# Fitting an antibody to a helix and its neighbouring strands on HisIE

How do you grip a surface that is oily and charged at the same time? Our target is the histidine biosynthesis bifunctional protein HisIE from Lentilactobacillus. At this site, a helix mixes leucines with glutamate, glutamine and lysine, beside strands bearing tryptophans. Covering the hydrocarbon is favorable, but every polar group that loses its water needs a new partner.

Here is the target: MVPTIVVDDKTDQVLMMAYVNEESYQLSLKTMQTWFWSRSRKELWHKGETSGNTQQIVAIQIDCDEDTLLMRVIPAGPACHTGHTSCFYRTVVDKNQEE

And here is our starting antibody Fv: VH: DVQLQESGPSLVKPSQTLSLTCSVTGDSFSSISWSWIRKFPGNRLEYMGFVNLFGLRGYNPSLKSRISITRDTSKNQYYLDLNSVTTEDTATYYCANTLFDYWGQGTLVTVSA VL: DIVLTQSPATLSVTPGNSVSLSCRASQSGSLILHWYQQKSHESPRLLIKYASTLHSGIPSRFSGSGSGTDFTLSINSVETEDFGMYFCQQFKNLIDTFGGGTKLEIK

Backbone model:
Amino acid sequence: MVPTIVVDDKTDQVLMMAYVNEESYQLSLKTMQTWFWSRSRKELWHKGETSGNTQQIVAIQIDCDEDTLLMRVIPAGPACHTGHTSCFYRTVVDKNQEE
Amino acid sequence: DVQLQESGPSLVKPSQTLSLTCSVTGDSFSSISWSWIRKFPGNRLEYMGFVNLFGLRGYNPSLKSRISITRDTSKNQYYLDLNSVTTEDTATYYCANTLFDYWGQGTLVTVSA
Amino acid sequence: DIVLTQSPATLSVTPGNSVSLSCRASQSGSLILHWYQQKSHESPRLLIKYASTLHSGIPSRFSGSGSGTDFTLSINSVETEDFGMYFCQQFKNLIDTFGGGTKLEIK
């Protein structure tokens, strides 16, 4: 099972990260939509199945150590269940901003 | 909504190739690949195979030597070719999206001399 | 190869009674186990996803349970519109497999 980064193919924005096992990877290839493995729920999940916010895969890349996938997608809507485009919407540290 | 419709001959002679077309219209959030399934007279369903957007194909091993599933993206059409048919290939043939939440109406194909 | 064995092959029930349909998989490790209904002269209709999730628009009298290799579709208070064929389906190794089906008929 491997971590998978999901990137908007048009904007290069990192949308989310999730985990992929062999079955979710095969389903992703079969459908060209993102499918993940939920470690907490111990089940497969199809991103956007209920909300309609699916993610159409246009490319899959693997990192240099071959232990992480990157999926470039065309999103149908927000990646985050909170309604944000990206799940990475909260800032912990940003040295480029001084307040 | 997605709409699917199967078309092709209703009668095929033994040893010939069965060729069917699936025509797809409408929008789908889940459907960039399509599958063929058949139902035999005894009500048994058999998955036949799929093809996806990039040409990846998967076939039921029992049909592997006889089956070809192809597509024409410009026409939104998906094709089934089943070679060397016998009377045991008589069935209702369905196309469906790969998640099986959209199905065509089905087309009955009889293989008879 | 994956085999899905459904039992019984035929189940006769009086409307208003509850029933359970069994599906046994020859291999575990796939979480894609779905249930379908097919009435005469109709296309299959998805009922239950992922063993236990009710599909949108399906009446709540349908429910699914089970894990591993043993799965059950339950129908509480069967209605006359429920008679027909019921199939389980598993996805593994890029291949979908359907069970042999259970015919639900009026007693």

Numbering runs sequentially along each chain, without an antibody scheme. I label antibody residues heavy or light; all others belong to the target. The structures, and every verdict on whether binding grows, weakens or holds, come from computation rather than experiment. A script picks the changes, and each variant is compared with the best design so far, which I call the parent.

## Light S30N + light Y50R

Let's begin on the light chain. Light Ser30 hydrogen-bonds to the target's Glu23, while light Tyr50 lies against Trp35 and Glu49 and hydrogen-bonds to the latter.

Predicted affinity falls sharply, and the variant has no reliable pose. Arginine near a glutamate sounds attractive, but it may be a poor substitute for a ring against tryptophan. With both changes present, we cannot assign the blame.

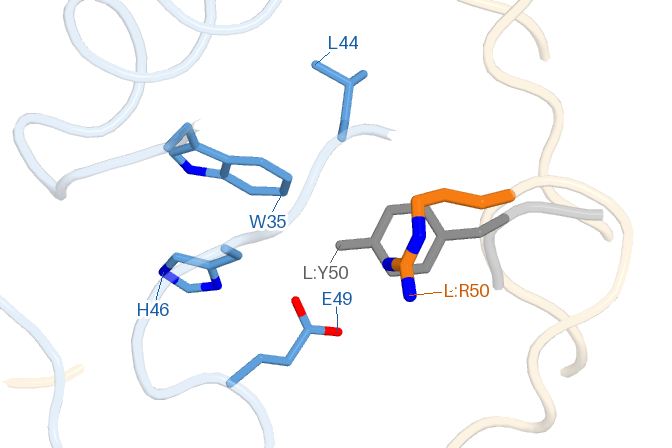
Light Y50R is laid onto the parent's pose near Trp35, Leu44, His46 and Glu49, with the old side chain gray, the new one orange and target residues blue. Here and below, any dashes link polar atoms that lie close in one sampled model; the discussion ignores those that don't recur across predictions.

## Heavy N52D + heavy T98I

Heavy Asn52 hydrogen-bonds to the backbone of Leu29, and heavy Thr98 rests against Lys30.

The pair brings a steep fall in predicted affinity, leaving no trustworthy structure to inspect. Aspartate cannot donate a hydrogen bond to a backbone carbonyl as asparagine can, and isoleucine may crowd the lysine. Either could be responsible.

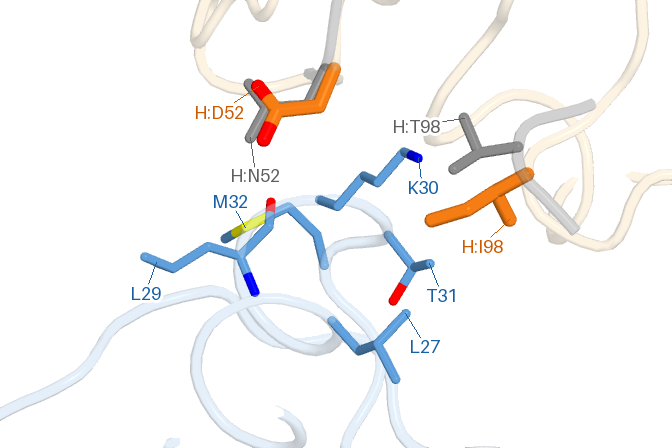
Heavy N52D + heavy T98I are overlaid on the parent's pose beside Leu27, Leu29, Lys30, Thr31 and Met32.

## Light S30F + light F91H

Both positions face the helix: light Ser30 bonds to Glu23, and light Phe91 covers Leu27 and Lys30.

Predicted affinity falls a long way, and the placement of the antibody becomes uncertain. Plausibly, the chemistry is mismatched at both places, with a greasy ring offered to a carboxylate and a more polar ring to a leucine.

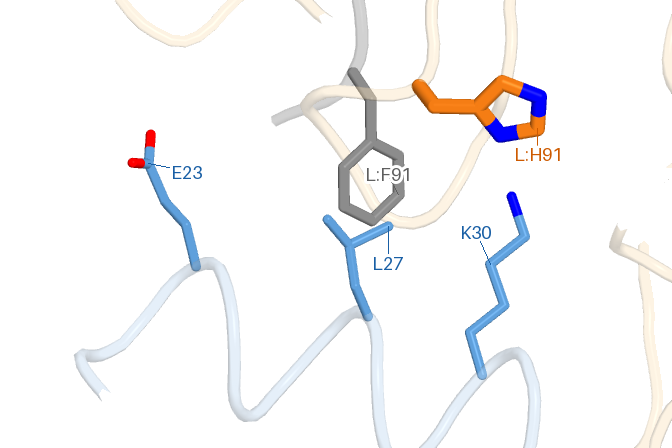
Light F91H is shown with Glu23, Leu27 and Lys30.

## Heavy F50D + heavy F54P

Now consider the rings of CDR-H2. Heavy Phe50 leans on Lys30, and heavy Phe54 on Met32.

Here predicted affinity falls heavily, with no dependable pose. Aspartate might pair with a lysine's tip, but it cannot cover the hydrocarbon stem as a ring does. Proline may also distort the loop.

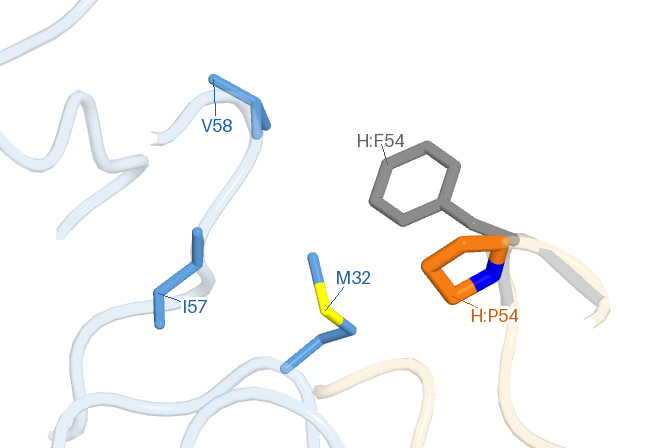
Heavy F54P is placed on the parent's pose near Met32, Ile57 and Val58.

## Heavy T98I + light D96G

These residues share a partner. Heavy Thr98 touches Lys30, and light Asp96 forms a salt bridge with it.

We see a large fall in predicted affinity, and no convincing complex. Glycine would leave an enclosed lysine without its countercharge, a likely penalty. However, heavy T98I has now appeared in two damaging pairs and may contribute.

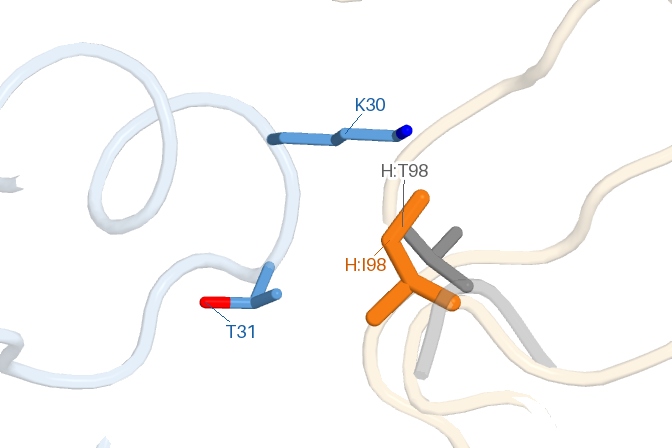
Heavy T98I is superimposed on the parent's pose beside Lys30 and Thr31.

## Light K92G

Light Lys92, in CDR-L3, only grazes Glu23.

Predicted affinity holds about level, and we keep the parent. The glycine makes marginal contact with Leu27. Apparently the lysine contributes little, despite the opposite charge nearby.

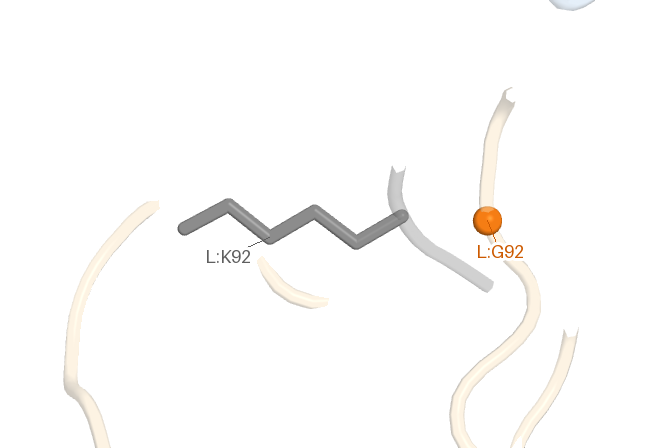
Light K92G is shown with the parent laid onto the new pose and no target residue close enough to draw.

## Heavy F50V + light Y50N

Heavy Phe50 sits against Lys30, while light Tyr50 spans Trp35 and Glu49.

Predicted affinity falls, and the new contacts cannot be read with confidence. Valine stays hydrophobic and asparagine can still hydrogen-bond, so the missing ingredient may be the reach and broad face of one or both rings.

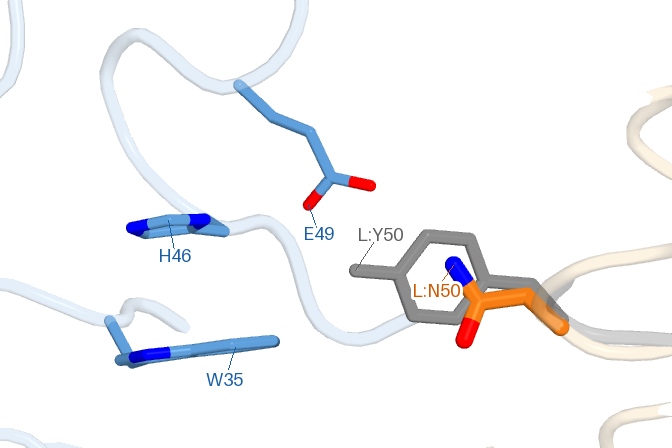
Light Y50N is laid onto the parent's pose near Trp35, His46 and Glu49.

## Heavy S31D + light Y50W

Heavy Ser31 has no stable target contact at this stage. Light Tyr50, remember, combines packing with a hydrogen bond to Glu49.

The fall in predicted affinity is large, and no pose is secure. Perhaps aromaticity alone is insufficient, since tryptophan is bulkier and lacks tyrosine's hydroxyl. The added aspartate could also be costly.

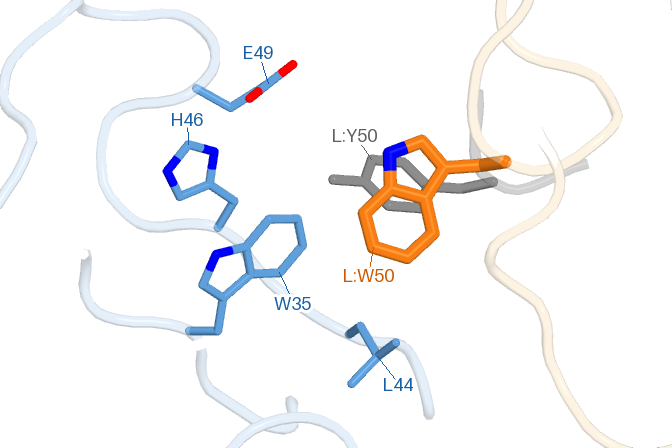
Light Y50W appears with Trp35, Leu44, His46 and Glu49.

## Heavy F54M

Heavy Phe54 presses its ring against Met32, just beyond the helix.

Predicted affinity rises, and this variant becomes the parent. Heavy Met54 keeps the Met32 contact, and elsewhere heavy Leu99 gains one with His46. My reading is that a flexible hydrophobic chain settles onto this surface more easily than a rigid ring.

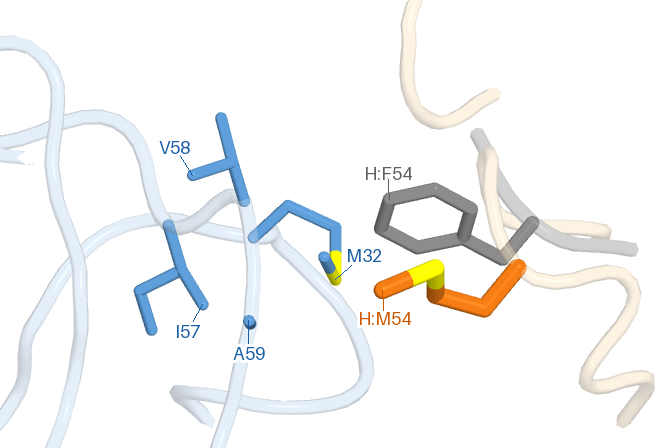
Heavy F54M is shown beside Met32, Ile57, Val58 and Ala59.

## Heavy S33A + light N93P

In our new parent, heavy Ser33 hydrogen-bonds to the Lys30 backbone and touches Thr31. Light Asn93 bonds to Gln26 through its own backbone.

With this pair, predicted affinity falls. The alanine merely brushes Lys30 and Met32, while the proline lies against Glu23, Gln26 and Leu27. Light Phe91 gains Trp35, and light Lys92 and light Leu94 gain backbone bonds to Lys30, but light Leu31 loses Glu23, Trp37 and Leu44. The new contacts seem not to repay the lost hydrogen bonds and packing.

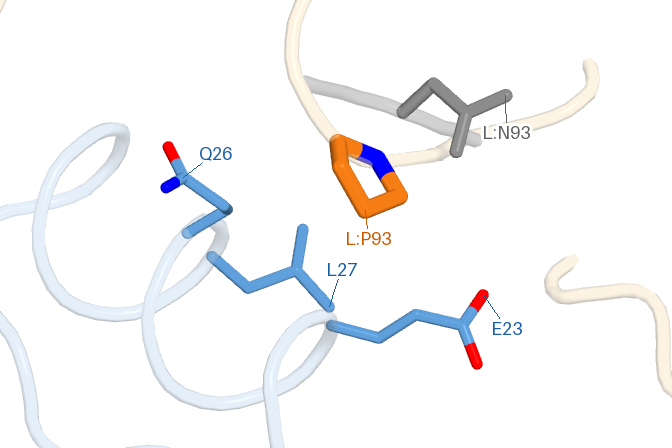
Light N93P is shown near Glu23, Gln26 and Leu27, with the parent laid onto the new pose.

## Light I32L

Light Ile32 nestles among Leu27, Trp35 and Leu44, and its backbone bonds to Glu23.

Predicted affinity falls. Leucine retains Leu27 and Leu44 but gives up Trp35 and the hydrogen bond, and heavy Leu99 loses His46. These side chains are isomers, which suggests that the patch is sensitive to where the branch sits.

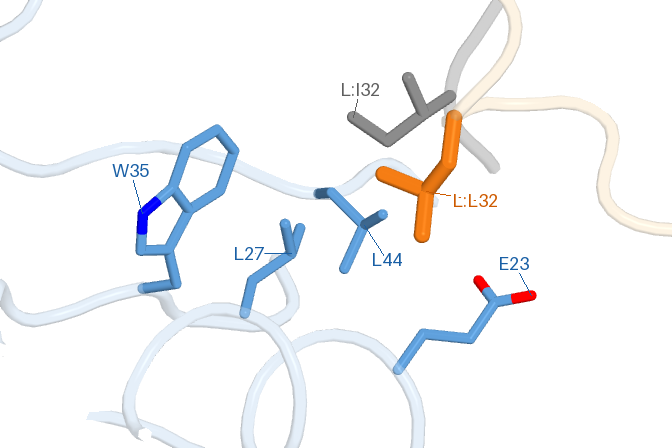
Light I32L appears among Glu23, Leu27, Trp35 and Leu44.

## Heavy F29Y + heavy L99G

Heavy Phe29 currently touches Gln56 and Ile74. Heavy Leu99, in CDR-H3, reaches Thr31, Trp35 and His46.

The result is a fall in predicted affinity. Tyrosine keeps only Ile74, and glycine makes no lasting contact. Removing the leucine's packing is the likelier cause, although this variant does not isolate it.

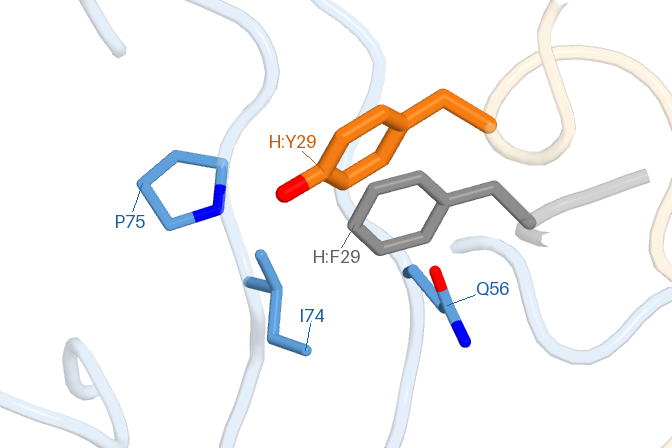
Heavy F29Y is shown with Gln56, Ile74 and Pro75.

## Heavy F29I + light I32Y

Again heavy Phe29 starts against Gln56 and Ile74, while light Ile32 contacts Glu23, Leu27, Trp35 and Leu44.

Predicted affinity falls far below the parent's. Heavy Ile29 has no persistent contact, and light Tyr32 keeps only Leu44. The tyrosine is probably too large for a place where even leucine fits less well, and losing the heavy-chain ring may add to the cost.

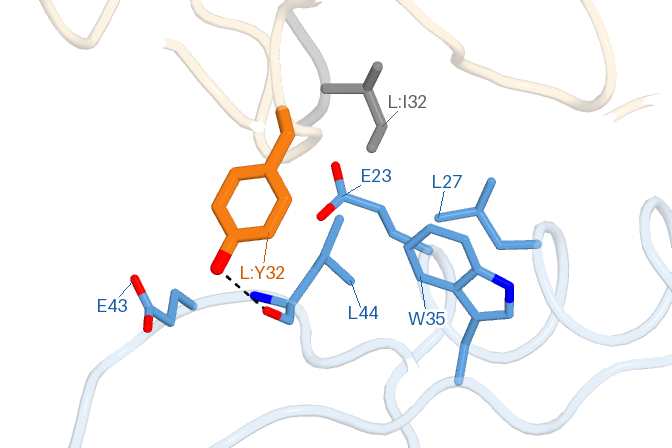
Light I32Y is drawn with Glu23, Leu27, Trp35, Glu43 and Leu44.

## Heavy I32G + heavy L53S

Heavy Ile32 lies against Met32 and Gln56, whereas heavy Leu53 has no regular partner on the target.

Predicted affinity rises, so we carry both changes forward. The glycine makes no stable contact, and the serine only skims Met32 and Ile57. These contacts do not explain the gain. Less bulk might let the neighbouring loops settle, but that is conjecture.

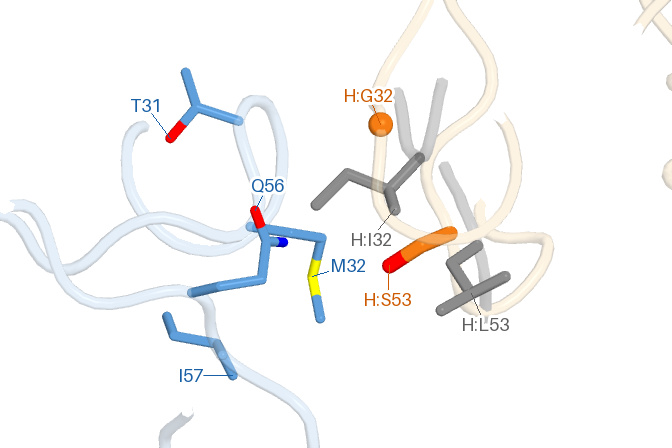
Heavy I32G + heavy L53S are shown with Thr31, Met32, Gln56 and Ile57.

## Light K92L

In this parent, light Lys92 makes only glancing contact with Gln26.

Predicted affinity falls. The leucine scarcely reaches Glu23, so the contacts offer little explanation. Since glycine is tolerated in an earlier parent, I suspect a cost of leucine itself more than the loss of charge.

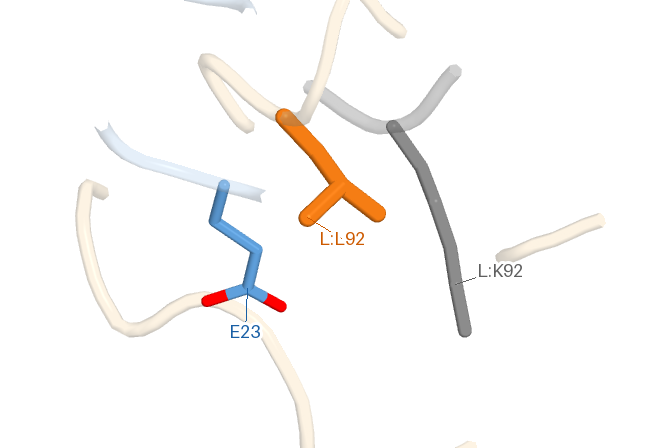
Light K92L appears near Glu23.

## Heavy F50R

We return to heavy Phe50, whose ring flanks Lys30.

Predicted affinity falls steeply. Arginine hardly meets the lysine. Heavy Asn52 loses its bond to the Leu29 backbone, heavy Ser31 loses its packing against Gln56, and heavy Thr98 trades one hydrogen bond to Lys30 for another. New contacts from heavy Ser53 to Gln56 and light Ile32 to Glu23 do not compensate. Charge repulsion may matter, but the aspartate and valine variants suggest a shared problem: the missing ring.

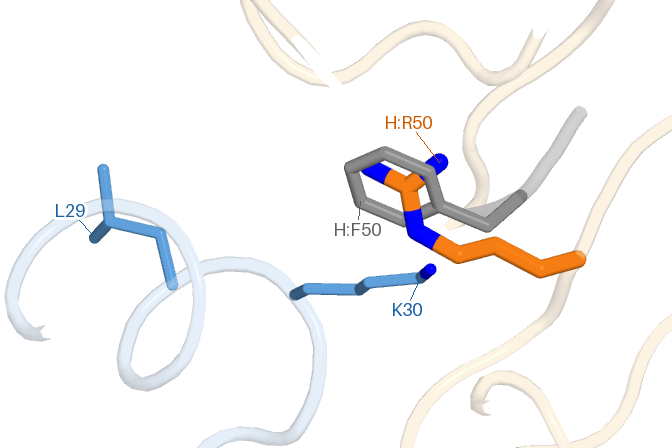
Heavy F50R is shown beside Leu29 and Lys30.

## Heavy T98S + light H55E

Heavy Thr98 rests on Lys30 and hydrogen-bonds to that residue's backbone. Light His55, in CDR-L2, has no consistent target contact.

This pair gives a rise in predicted affinity and becomes the parent. Heavy Ser98 still touches Lys30, now bonding through its own backbone, while light Glu55 finds no steady partner. Heavy Ser33 loses a bond to the Thr31 backbone but gains Met32, heavy Tyr47 meets Lys30, and heavy Met54 reaches Ala59. Removing a methyl group may permit closer seating, though an indirect effect of the glutamate remains possible.

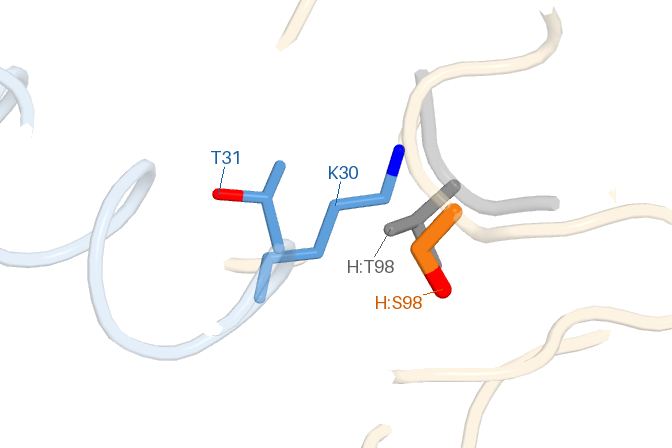
Heavy T98S is drawn with Lys30 and Thr31.

## Heavy S31R + light L31H

Heavy Ser31 now touches Gln56, and light Leu31 touches Glu23, Trp37 and Leu44. Their backbones bond to Gln56 and Glu23, respectively.

Predicted affinity is essentially unchanged, and the parent stays. Both replacements preserve those contacts; arginine adds Ile74, and histidine adds a hydrogen bond to Glu23. Meanwhile, heavy Ser33 loses Met32 and light Ile32 loses its bond to Glu23, so gains and losses may cancel.

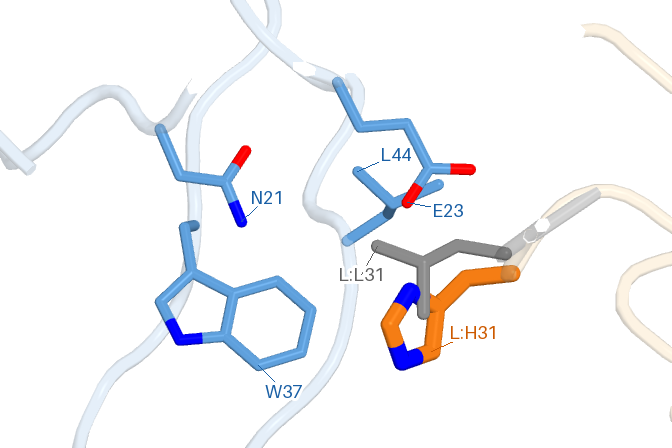
Light L31H appears with Asn21, Glu23, Trp37 and Leu44.

## What this target asks of a binder

The best design carries heavy I32G + heavy L53S + heavy F54M + heavy T98S + light H55E. Its predicted affinity is far above the starting design's, and its interface is modelled with confidence.

Here is its sequence: VH: DVQLQESGPSLVKPSQTLSLTCSVTGDSFSSGSWSWIRKFPGNRLEYMGFVNSMGLRGYNPSLKSRISITRDTSKNQYYLDLNSVTTEDTATYYCANSLFDYWGQGTLVTVSA VL: DIVLTQSPATLSVTPGNSVSLSCRASQSGSLILHWYQQKSHESPRLLIKYASTLESGIPSRFSGSGSGTDFTLSINSVETEDFGMYFCQQFKNLIDTFGGGTKLEIK

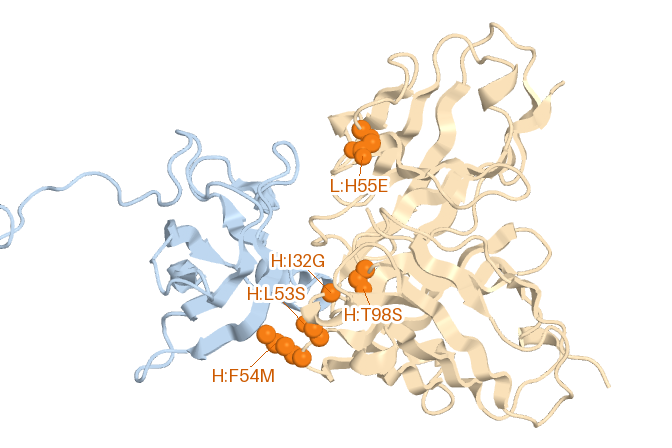
The whole final complex shows the target in pale blue and the antibody in pale orange, with side chains that differ from the start as orange spheres.

So what should you take away? The predictions favor treating Lys30 as both hydrocarbon and charge. Heavy Phe50 and light Phe91 supply aromatic walls, joined by heavy Tyr47, while light Asp96 supplies the countercharge and a small heavy Ser98 fits alongside. Short polar side chains, heavy Ser33 and heavy Asn52, bond to the backbone at the helix's end, and the light-chain backbone engages Glu23 and Gln26.

Around that center, they favor particular shapes: light Ile32 among Leu27, Trp35 and Leu44; light Tyr50 across Trp35 and Glu49, with light Lys49 pairing with that glutamate; heavy Leu99 against Thr31 and His46; and flexible heavy Met54 on Met32, with small residues at heavy 32 and 53. The case is clearest for heavy 50, heavy 54 and light 32, where single changes isolate the effect.

Finally, the predictions argue against stripping away the rings or the acid around Lys30, putting a positive charge beside it, or assuming that one hydrophobic side chain can stand in for another.